# Side-chain swaps in a minibinder against a PRORP-type repeat protein

The target was a protein from the Paniceae grasses containing a pentacotripeptide-repeat region of PRORP, possibly represented here by a single domain.

Target sequence: MRQDNILPDLIAFNTLIHGYVKEENMDEAFNVFNIMEKEMKMGERGIEPDRYTYMSMINGHVAAGNSKEAFQLHDEMIHRGYAPDDKF

The starting minibinder had 92 residues: SRRSSSRMNIYIEWNNEGGKEAVKEFIEALEKELPDSDIYYLSDSDYNRVLISFEAKDKEVAKKLLDEHKDSIIKAASEDGSLLLDPASVNN

A model of the two together, with the target as the first chain:
């Protein structure tokens, strides 16, 4: 059913995540990321985390010192077929 | 702000101590050459790898710096004689 008269699109999700990351609010950034993953699993709207999503989250965790989370997201990003800005 | 600024994410993985030292020199060069770039990095204590995050206000300068230090990192790994170990490569 659709009670979704205000459905964020991919750009809106990424804008929220980037904003929370810039505020150093990784808890709220993660909440938004989880909502994106739920949308992906439902498959109705074609919304899923993309490269920009992963890069924003990874950059946030690196700045916050969250080593485990940063590397886990990096590995997940690679598994999904995305690449960092540079790798060697 | 211009549209040229963006946050870059660099992943580096190595298998010897020479690579570790070259990566340290790269981070120091970033701090020296791009002082307004808000640089952060994290090492993985279980593996020889690092994630680096910084603002690249001019992507061409950042890319040139990366290219210049990539060769130094590869050379350091080579001179350390860590060789090759091979099995390397796991399966591929």
């Amino acid at each position: 059913m659709r009670q979704d008269n205000i459905l964020p699109d991919l750009i809106a999700f990424n804008t929220l995540i980037h904003g929370y990351v810039k505020e150093e609010n990784m808890d709220e950034a993660f909440n938004v990321f989880n909502i994106m993953e739920k949308e992906m699993k439902m498959g109705e709207r074609g919304i899923e985390p993309d490269r920009y999503t992963y890069m924003s989250m990874i950059n946030g965790h690196v700045a916050a010192g969250n080593s485990k989370e940063a590397f886990q997201l990096h590995d997940e990003m690679i598994h999904r077929g995305y690449a960092p800005d540079d790798k060697f | 702000s211009r549209r040229s600024s963006s946050r870059m994410n660099i992943y580096i993985e190595w298998n010897n101590e020479g690579g570790k030292e070259a990566v340290k020199e790269f981070i120091e060069a970033l701090e020296k050459e791009l002082p307004d770039s808000d640089i952060y990095y994290l090492s993985d204590s279980d593996y020889n790898r690092v994630l680096i995050s910084f603002e690249a206000k001019d992507k061409e300068v950042a890319k040139k710096l990366l290219d210049e230090h990539k060769d130094s990192i590869i050379k350091a790994a080579s001179e350390d004689g860590s060789l090759l170990l091979d099995p390397a490569s796991v399966n591929n």

The site lay mainly on the target's helices, where Met55, Ile58, Val62, Ala70 and Phe71 offered nonpolar surface among the polar Asn59, Ser67, His74 and Asp75. It also took in the target's tail, Pro84 to Phe88. The binder faced the helices with three strands.

All structures and binding effects described here, however plausible, were computed rather than measured. Each variant was built on and compared with the reference, meaning the best design so far.

## Leu51Val + Leu66Gln

Binder Leu51, on the third strand, lay against target Ile58, Val62, Ala70, Phe71 and His74, while Leu66, on the binder's second helix, grazed target Phe88. Compared with the starting reference, the binder carrying both swaps showed a predicted loss of affinity and was dropped. It could not be placed reliably on the target. The shorter valine may have covered less nonpolar surface, but glutamine could also have unsettled the helix.

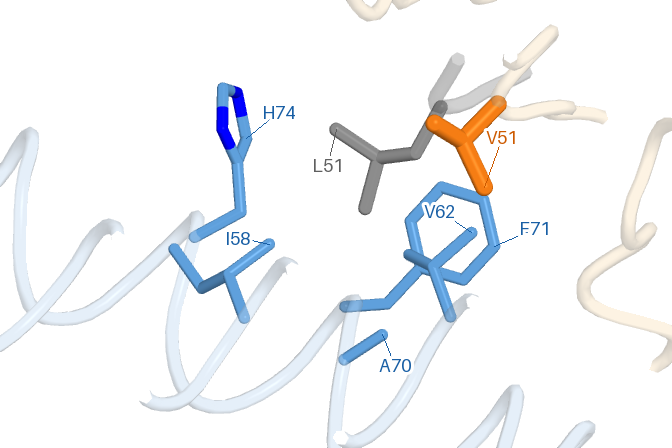
Leu51Val, with the old side chain gray, the new one orange, and target residues including Val62 and Phe71 blue. Each close-up shows one of several predicted models, with close polar atoms joined by dashes; the text follows the consensus of the predictions, so the two can differ.

## Met8Trp + Tyr11Gly

On the binder's first strand, Met8 brushed target Asn59, and Tyr11 rested on target Phe71 and His74. This form was predicted to perform worse than the reference, and no dependable pose emerged. Glycine removed an aromatic contact and generally suits strands poorly, though the bulky tryptophan may have contributed.

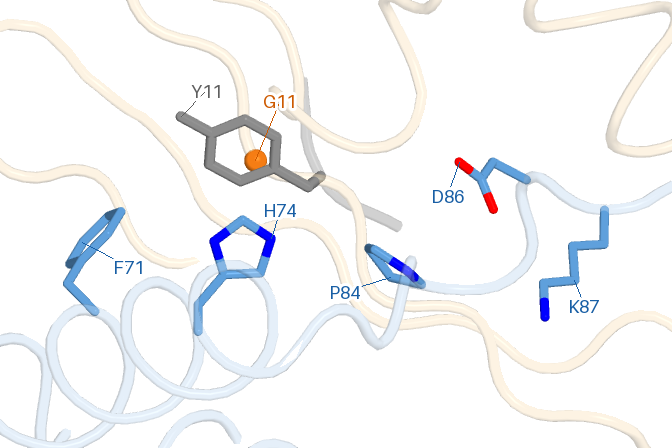
Tyr11Gly beside target Phe71, His74 and Pro84.

## Tyr11Phe + Asp44Asn

Binder Tyr11 touched target Phe71 and His74, and Asp44, on the second strand, shared the Phe71 contact. Weaker binding was computed for this pair, leaving the reference unchanged. The variant's position was uncertain. Both swaps roughly preserved shape, which suggested that the tyrosine hydroxyl, the aspartate charge or both mattered.

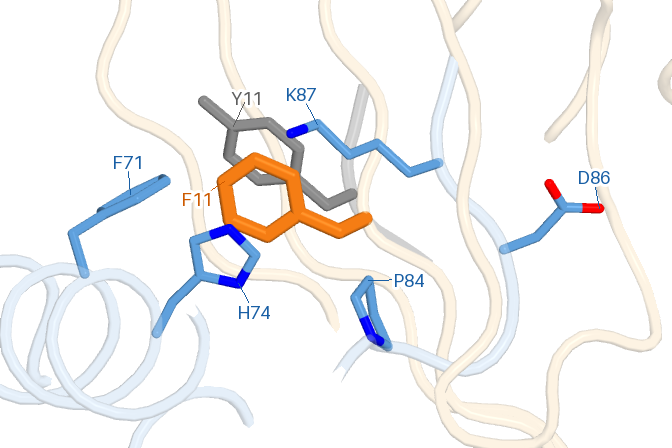
Tyr11Phe laid onto the earlier pose, near target Phe71 and His74.

## Asn9Leu + Ser82Asn

Asn9, on the binder's first strand, touched target Met55 and hydrogen-bonded to Asn59; binder loop residue Ser82 had no lasting contact. Relative to the reference, this variant showed a large gain in predicted affinity and became the new reference.

Leu9 nestled against target Met55, Ile58, Asn59 and Pro84, and its backbone hydrogen-bonded with Asp85 and Asp86. Leucine probably suited this largely nonpolar patch better than an amide did, although its effect was not separated from that of Ser82Asn.

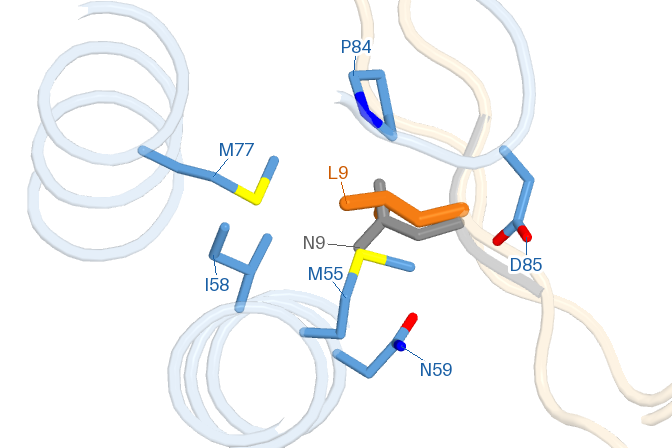
Asn9Leu among target Met55, Ile58, Asn59 and Pro84.

## Asp44Gln + Leu51Ile

Binder Asp44 met target Phe71, while binder Leu51 covered target Val62, Ala70, Phe71 and His74. The modelled form performed far worse than the reference and had no trustworthy pose. Isoleucine branches closer to the backbone than leucine and may have fitted poorly, while glutamine added length and removed a charge.

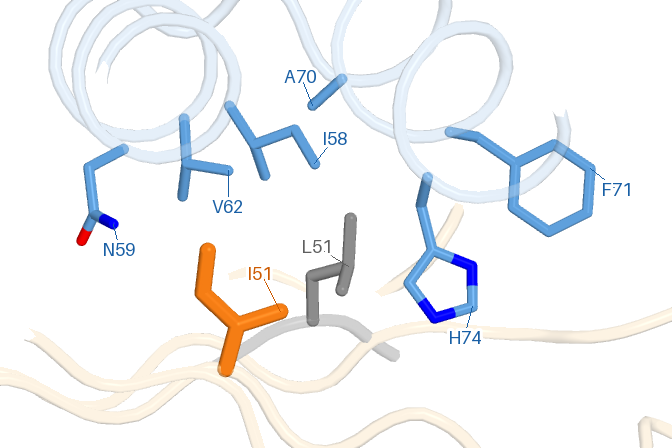
Leu51Ile facing target Val62, Ala70, Phe71 and His74.

## Leu42Val + Pro87Arg

Leu42, on the binder's second strand, contacted target Val62, Gly65 and Ser67; binder Pro87 sat in a loop without a steady partner. Tighter binding was computed, and both swaps were carried into a new reference.

The pose shifted, with Val42 keeping the old contacts and adding target Phe71, and Arg87 just reaching target Pro84. Binder Ala88 picked up target Phe88, while binder Lys70 lost a salt bridge to target Asp86. The compact, strand-favoring valine may have let the sheet settle better, but replacing proline could also have freed the loop.

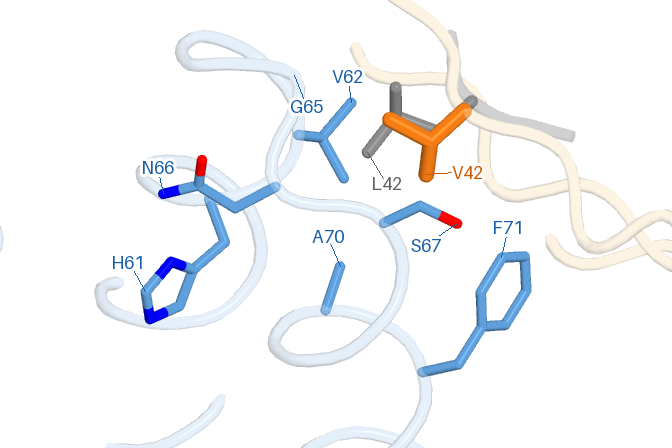
Leu42Val near target Val62, Gly65, Ser67 and Phe71.

## Ser43Ile + Glu79Tyr

Binder Ser43, on the second strand, made a backbone hydrogen bond to target Ser67; binder loop residue Glu79 had no regular contact. In comparison to the reference, the variant showed essentially no change in predicted affinity and was not kept.

Ile43 retained the bond, which needed no particular side chain. Tyr79 lay against target Met55, His74, Met77, Ile78 and Pro84 and hydrogen-bonded to His74. However, the pose moved and binder Lys70 and Ala88 left target Phe88, perhaps cancelling any benefit.

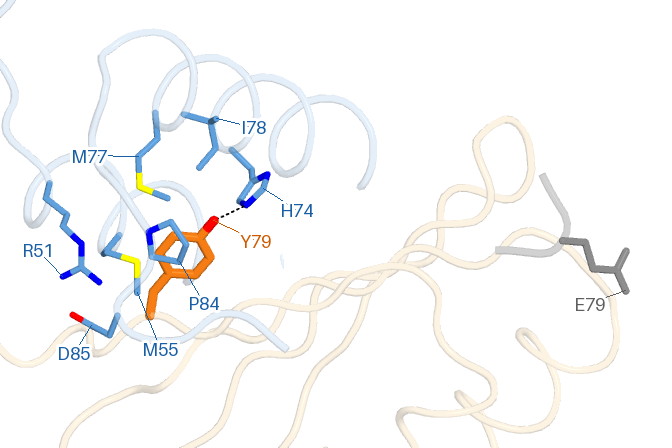
Glu79Tyr near target Met55, His74 and Ile78, with the old binder laid onto the new pose.

## Lys59Thr + Val90Lys

Lys59, on the binder's second helix, had no steady hold on the target, and binder loop residue Val90 only skimmed target Asp85, Asp86 and Phe88. This form was predicted to perform on a par with the reference, which stayed. Neither new residue made a lasting contact. In a shifted pose, binder Leu83 replaced Ala88 against target Phe88, possibly an even trade.

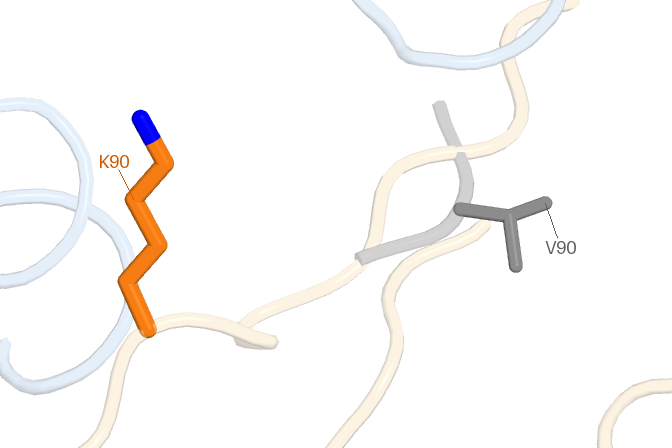
Val90Lys, with the old binder laid onto the new pose and no target residue close enough to draw.

## Asp44Gly + Arg49His

Binder Asp44 and third-strand Arg49 both leaned on target Phe71, and Arg49 formed a salt bridge with target Asp75. Computed binding was much weaker, with no reliable placement. Histidine, shorter and mostly neutral, probably could not maintain the bridge, and glycine may have loosened the second strand.

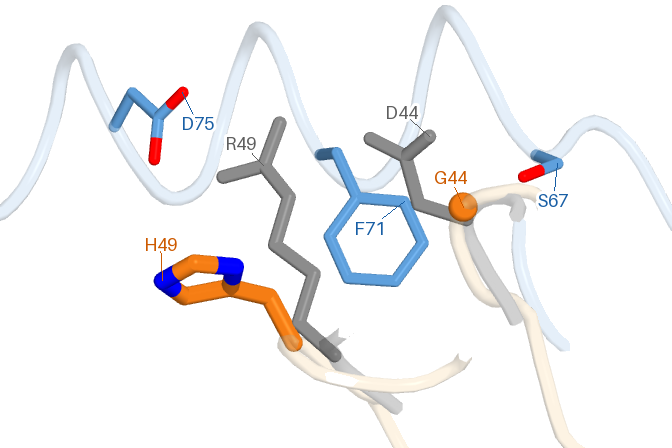
Asp44Gly + Arg49His laid onto the earlier pose, beside target Ser67, Phe71 and Asp75.

## Tyr40Phe + Arg49Lys

Tyr40, on the binder's second strand, covered target Val62 and Ala63, while binder Arg49 engaged target Phe71 and Asp75. Against the reference, the binder carrying these swaps showed a large predicted loss of affinity. Its pose was unresolved. Lysine kept the charge but lacked arginine's flat guanidinium group, which can both pair with a carboxylate and lie on a ring. The missing tyrosine hydroxyl was another possible cause.

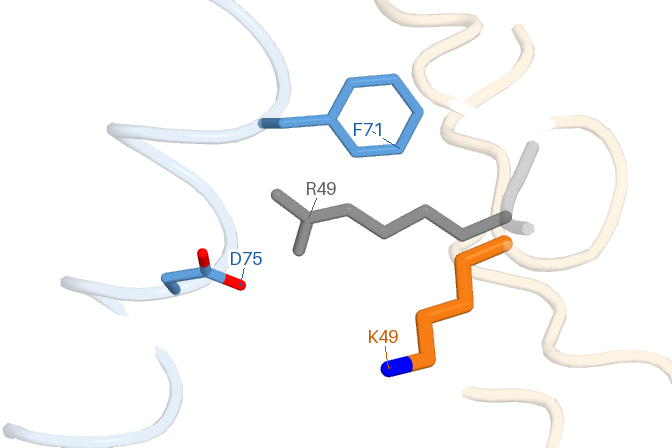
Arg49Lys laid onto the earlier pose, next to target Phe71 and Asp75.

## Leu9Asp + Tyr40Val

In the reference, binder Leu9 touched target Met55, Ile58 and Asn59, and binder Tyr40 touched target Val62 and Ala63. This form performed far worse in the prediction. Neither replacement held a steady contact, and as the pose shifted, binder Ser43, Ser53 and Ala88 lost contacts too. Burying aspartate on a nonpolar patch was probably costly, and valine may have lacked tyrosine's reach.

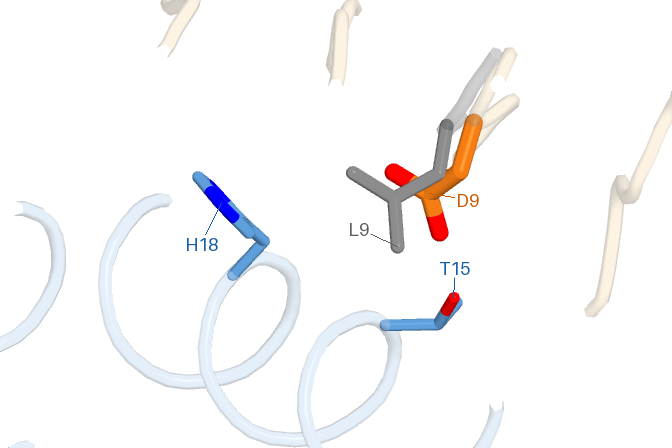
Leu9Asp with target Thr15 and His18, the old binder laid onto the new pose.

## Ala88Phe + Asn91Val

In the binder's terminal loop, Ala88 contacted target Phe88, and Asn91 contacted target Met55. Computed binding was about the same, so the reference stood. The new phenylalanine only brushed target Pro84 and Asp85, and Val91 found no steady partner. The original loop contacts therefore seemed to contribute little.

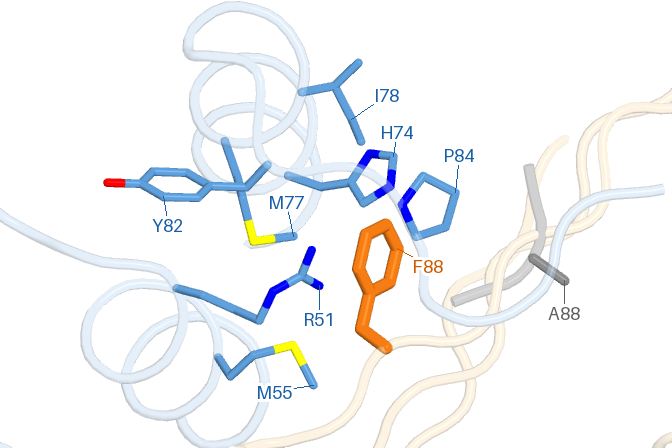
Ala88Phe with target Met55, His74 and Pro84, the old binder laid onto the new pose.

## Arg49Gln + Leu85Ser

Binder Arg49 joined target Phe71 and Asp75, whereas binder loop residue Leu85 had no consistent contact. Compared with the reference, the variant showed a steep fall in expected affinity. It adopted a different pose, with Gln49 on target Met55 and Ser85 lightly touching target Ser67 and Phe71. Losing the salt bridge may have removed an anchor, although Ser85 could have altered the binder's own packing.

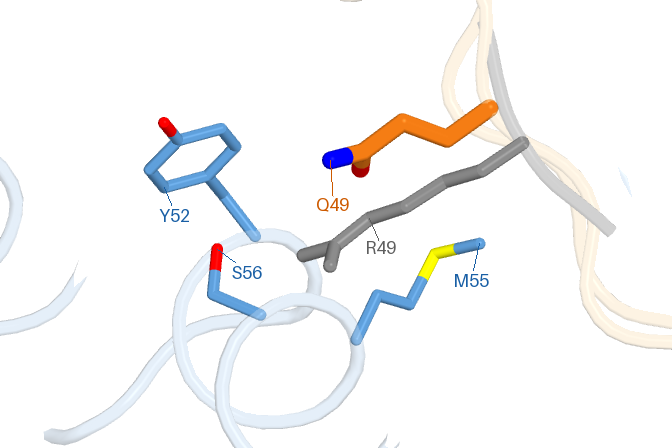
Arg49Gln near target Tyr52, Met55 and Ser56, with the old binder laid onto the new pose.

## Tyr40Phe + Arg49Met

Binder Tyr40 sat over target Val62 and Ala63, and binder Arg49 over target Phe71 and Asp75. This form was predicted to perform far worse than the reference. The binder docked differently, placing Phe40 on target His74 and Ile78, and Met49 on target Tyr52 and Met55. Methionine offered length without charge, again suggesting that arginine helped orient the sheet, though Tyr40Phe may have shared responsibility.

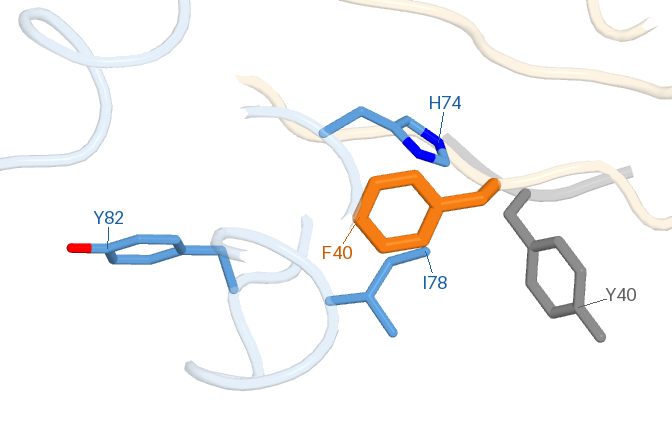
Tyr40Phe beside target His74, Ile78 and Tyr82, with the old binder laid onto the new pose.

## Val50Thr + Ser53Thr

On the binder's third strand, Val50 grazed target Phe71, while Ser53 hydrogen-bonded to target Asn59 and touched Val62. Much weaker binding was computed for this pair.

Thr53 kept both partners, and Thr50 had no steady one. The pose shifted: binder Tyr11 and Glu13 gained hydrogen bonds to target His74, but binder Arg7, Leu9 and Tyr11 parted from target Asn59, Ile58 and Phe71, respectively. The added methyl at 53 or the polarity at 50 may have displaced the sheet, costing more packing than the new bonds repaid.

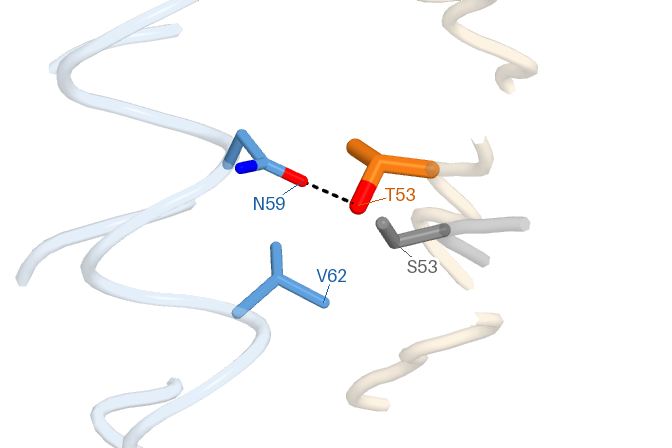
Ser53Thr next to target Asn59 and Val62.

## Arg49Met + Leu51Ile

Binder Arg49 and Leu51 both touched target Phe71, the former also pairing with Asp75 and the latter meeting Val62, Ala70 and His74. Relative to the reference, this variant showed a large loss of modelled affinity, with no convincing pose. Each swap had appeared in another sharply weakened prediction, so the lost charge and the altered branching were both plausible causes.

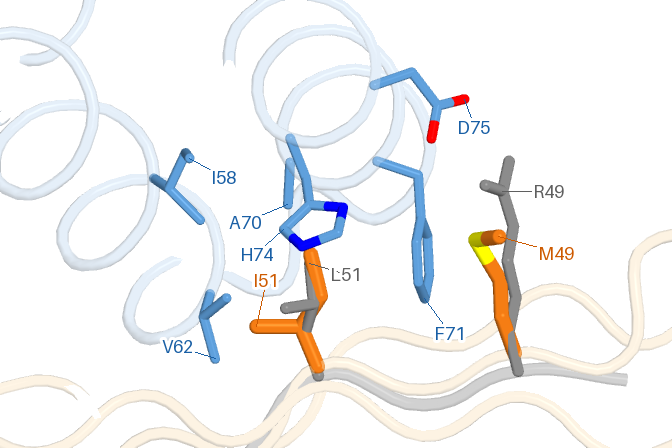
Arg49Met + Leu51Ile laid onto the earlier pose, facing target Val62, Phe71 and Asp75.

## Leu9Phe + Leu51Val

Binder Leu9 contacted target Met55, Ile58 and Asn59, and binder Leu51 contacted target Val62, Ala70, Phe71 and His74. This form was predicted to perform about as well as the reference and was not adopted.

Val51 kept only target Val62 and Phe71, while Phe9 touched target Met55, Ile58 and His74. Binder Ser43 lost its hydrogen bond to target Ser67. The larger ring may have compensated for the smaller valine by taking over the His74 contact.

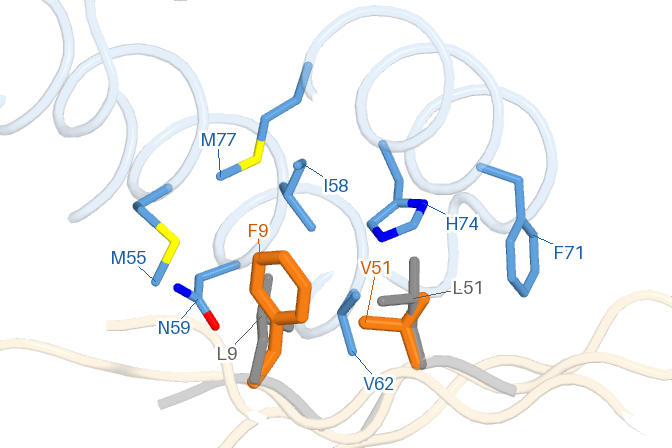
Leu9Phe + Leu51Val among target Met55, Ile58, Val62, Phe71 and His74.

## Asn9Leu + Leu42Val + Ser82Asn + Pro87Arg

The best design overall carried these four swaps. It had a confidently modelled interface and was predicted to bind far better than the start.

Final sequence: SRRSSSRMLIYIEWNNEGGKEAVKEFIEALEKELPDSDIYYVSDSDYNRVLISFEAKDKEVAKKLLDEHKDSIIKAASEDGNLLLDRASVNN

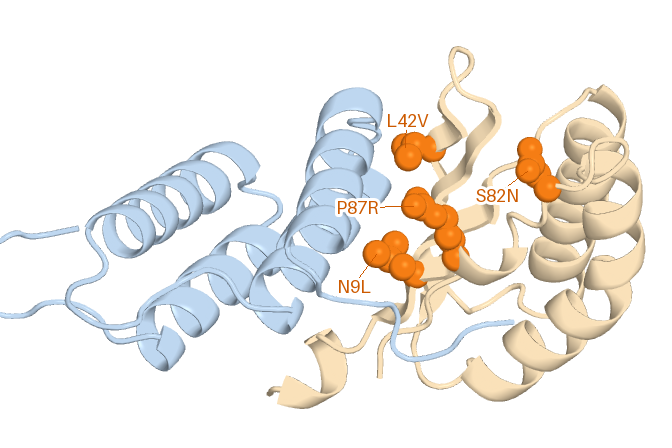
The final complex, with the target pale blue, the binder pale orange and the side chains changed from the start as orange spheres.

## What the predictions favored

The predictions favored a binder sheet with a nonpolar center: Leu9 on target Met55 and Ile58, and Val42 and Leu51 on target Val62 and Phe71, flanked by the binder's aromatic Tyr11 and Tyr40. Polar links appeared to set the orientation, joining binder Arg49 to target Asp75, binder Ser53 to target Asn59, and the backbone of binder Ser43 to target Ser67. Rearranging loop contacts mostly made little difference.

Because swaps came in pairs, the rules for single binder positions remained inferences. The most consistent was to keep arginine at 49, since every variant replacing it, even with lysine, was predicted to bind far more weakly. The predictions also disfavored variants with aspartate at 9, isoleucine at 51, threonines at 50 and 53, or replacements of Tyr11, Tyr40 or Asp44. Valine at 51 was tolerated alongside phenylalanine at 9, suggesting that the sizes of these two nonpolar side chains were best chosen together.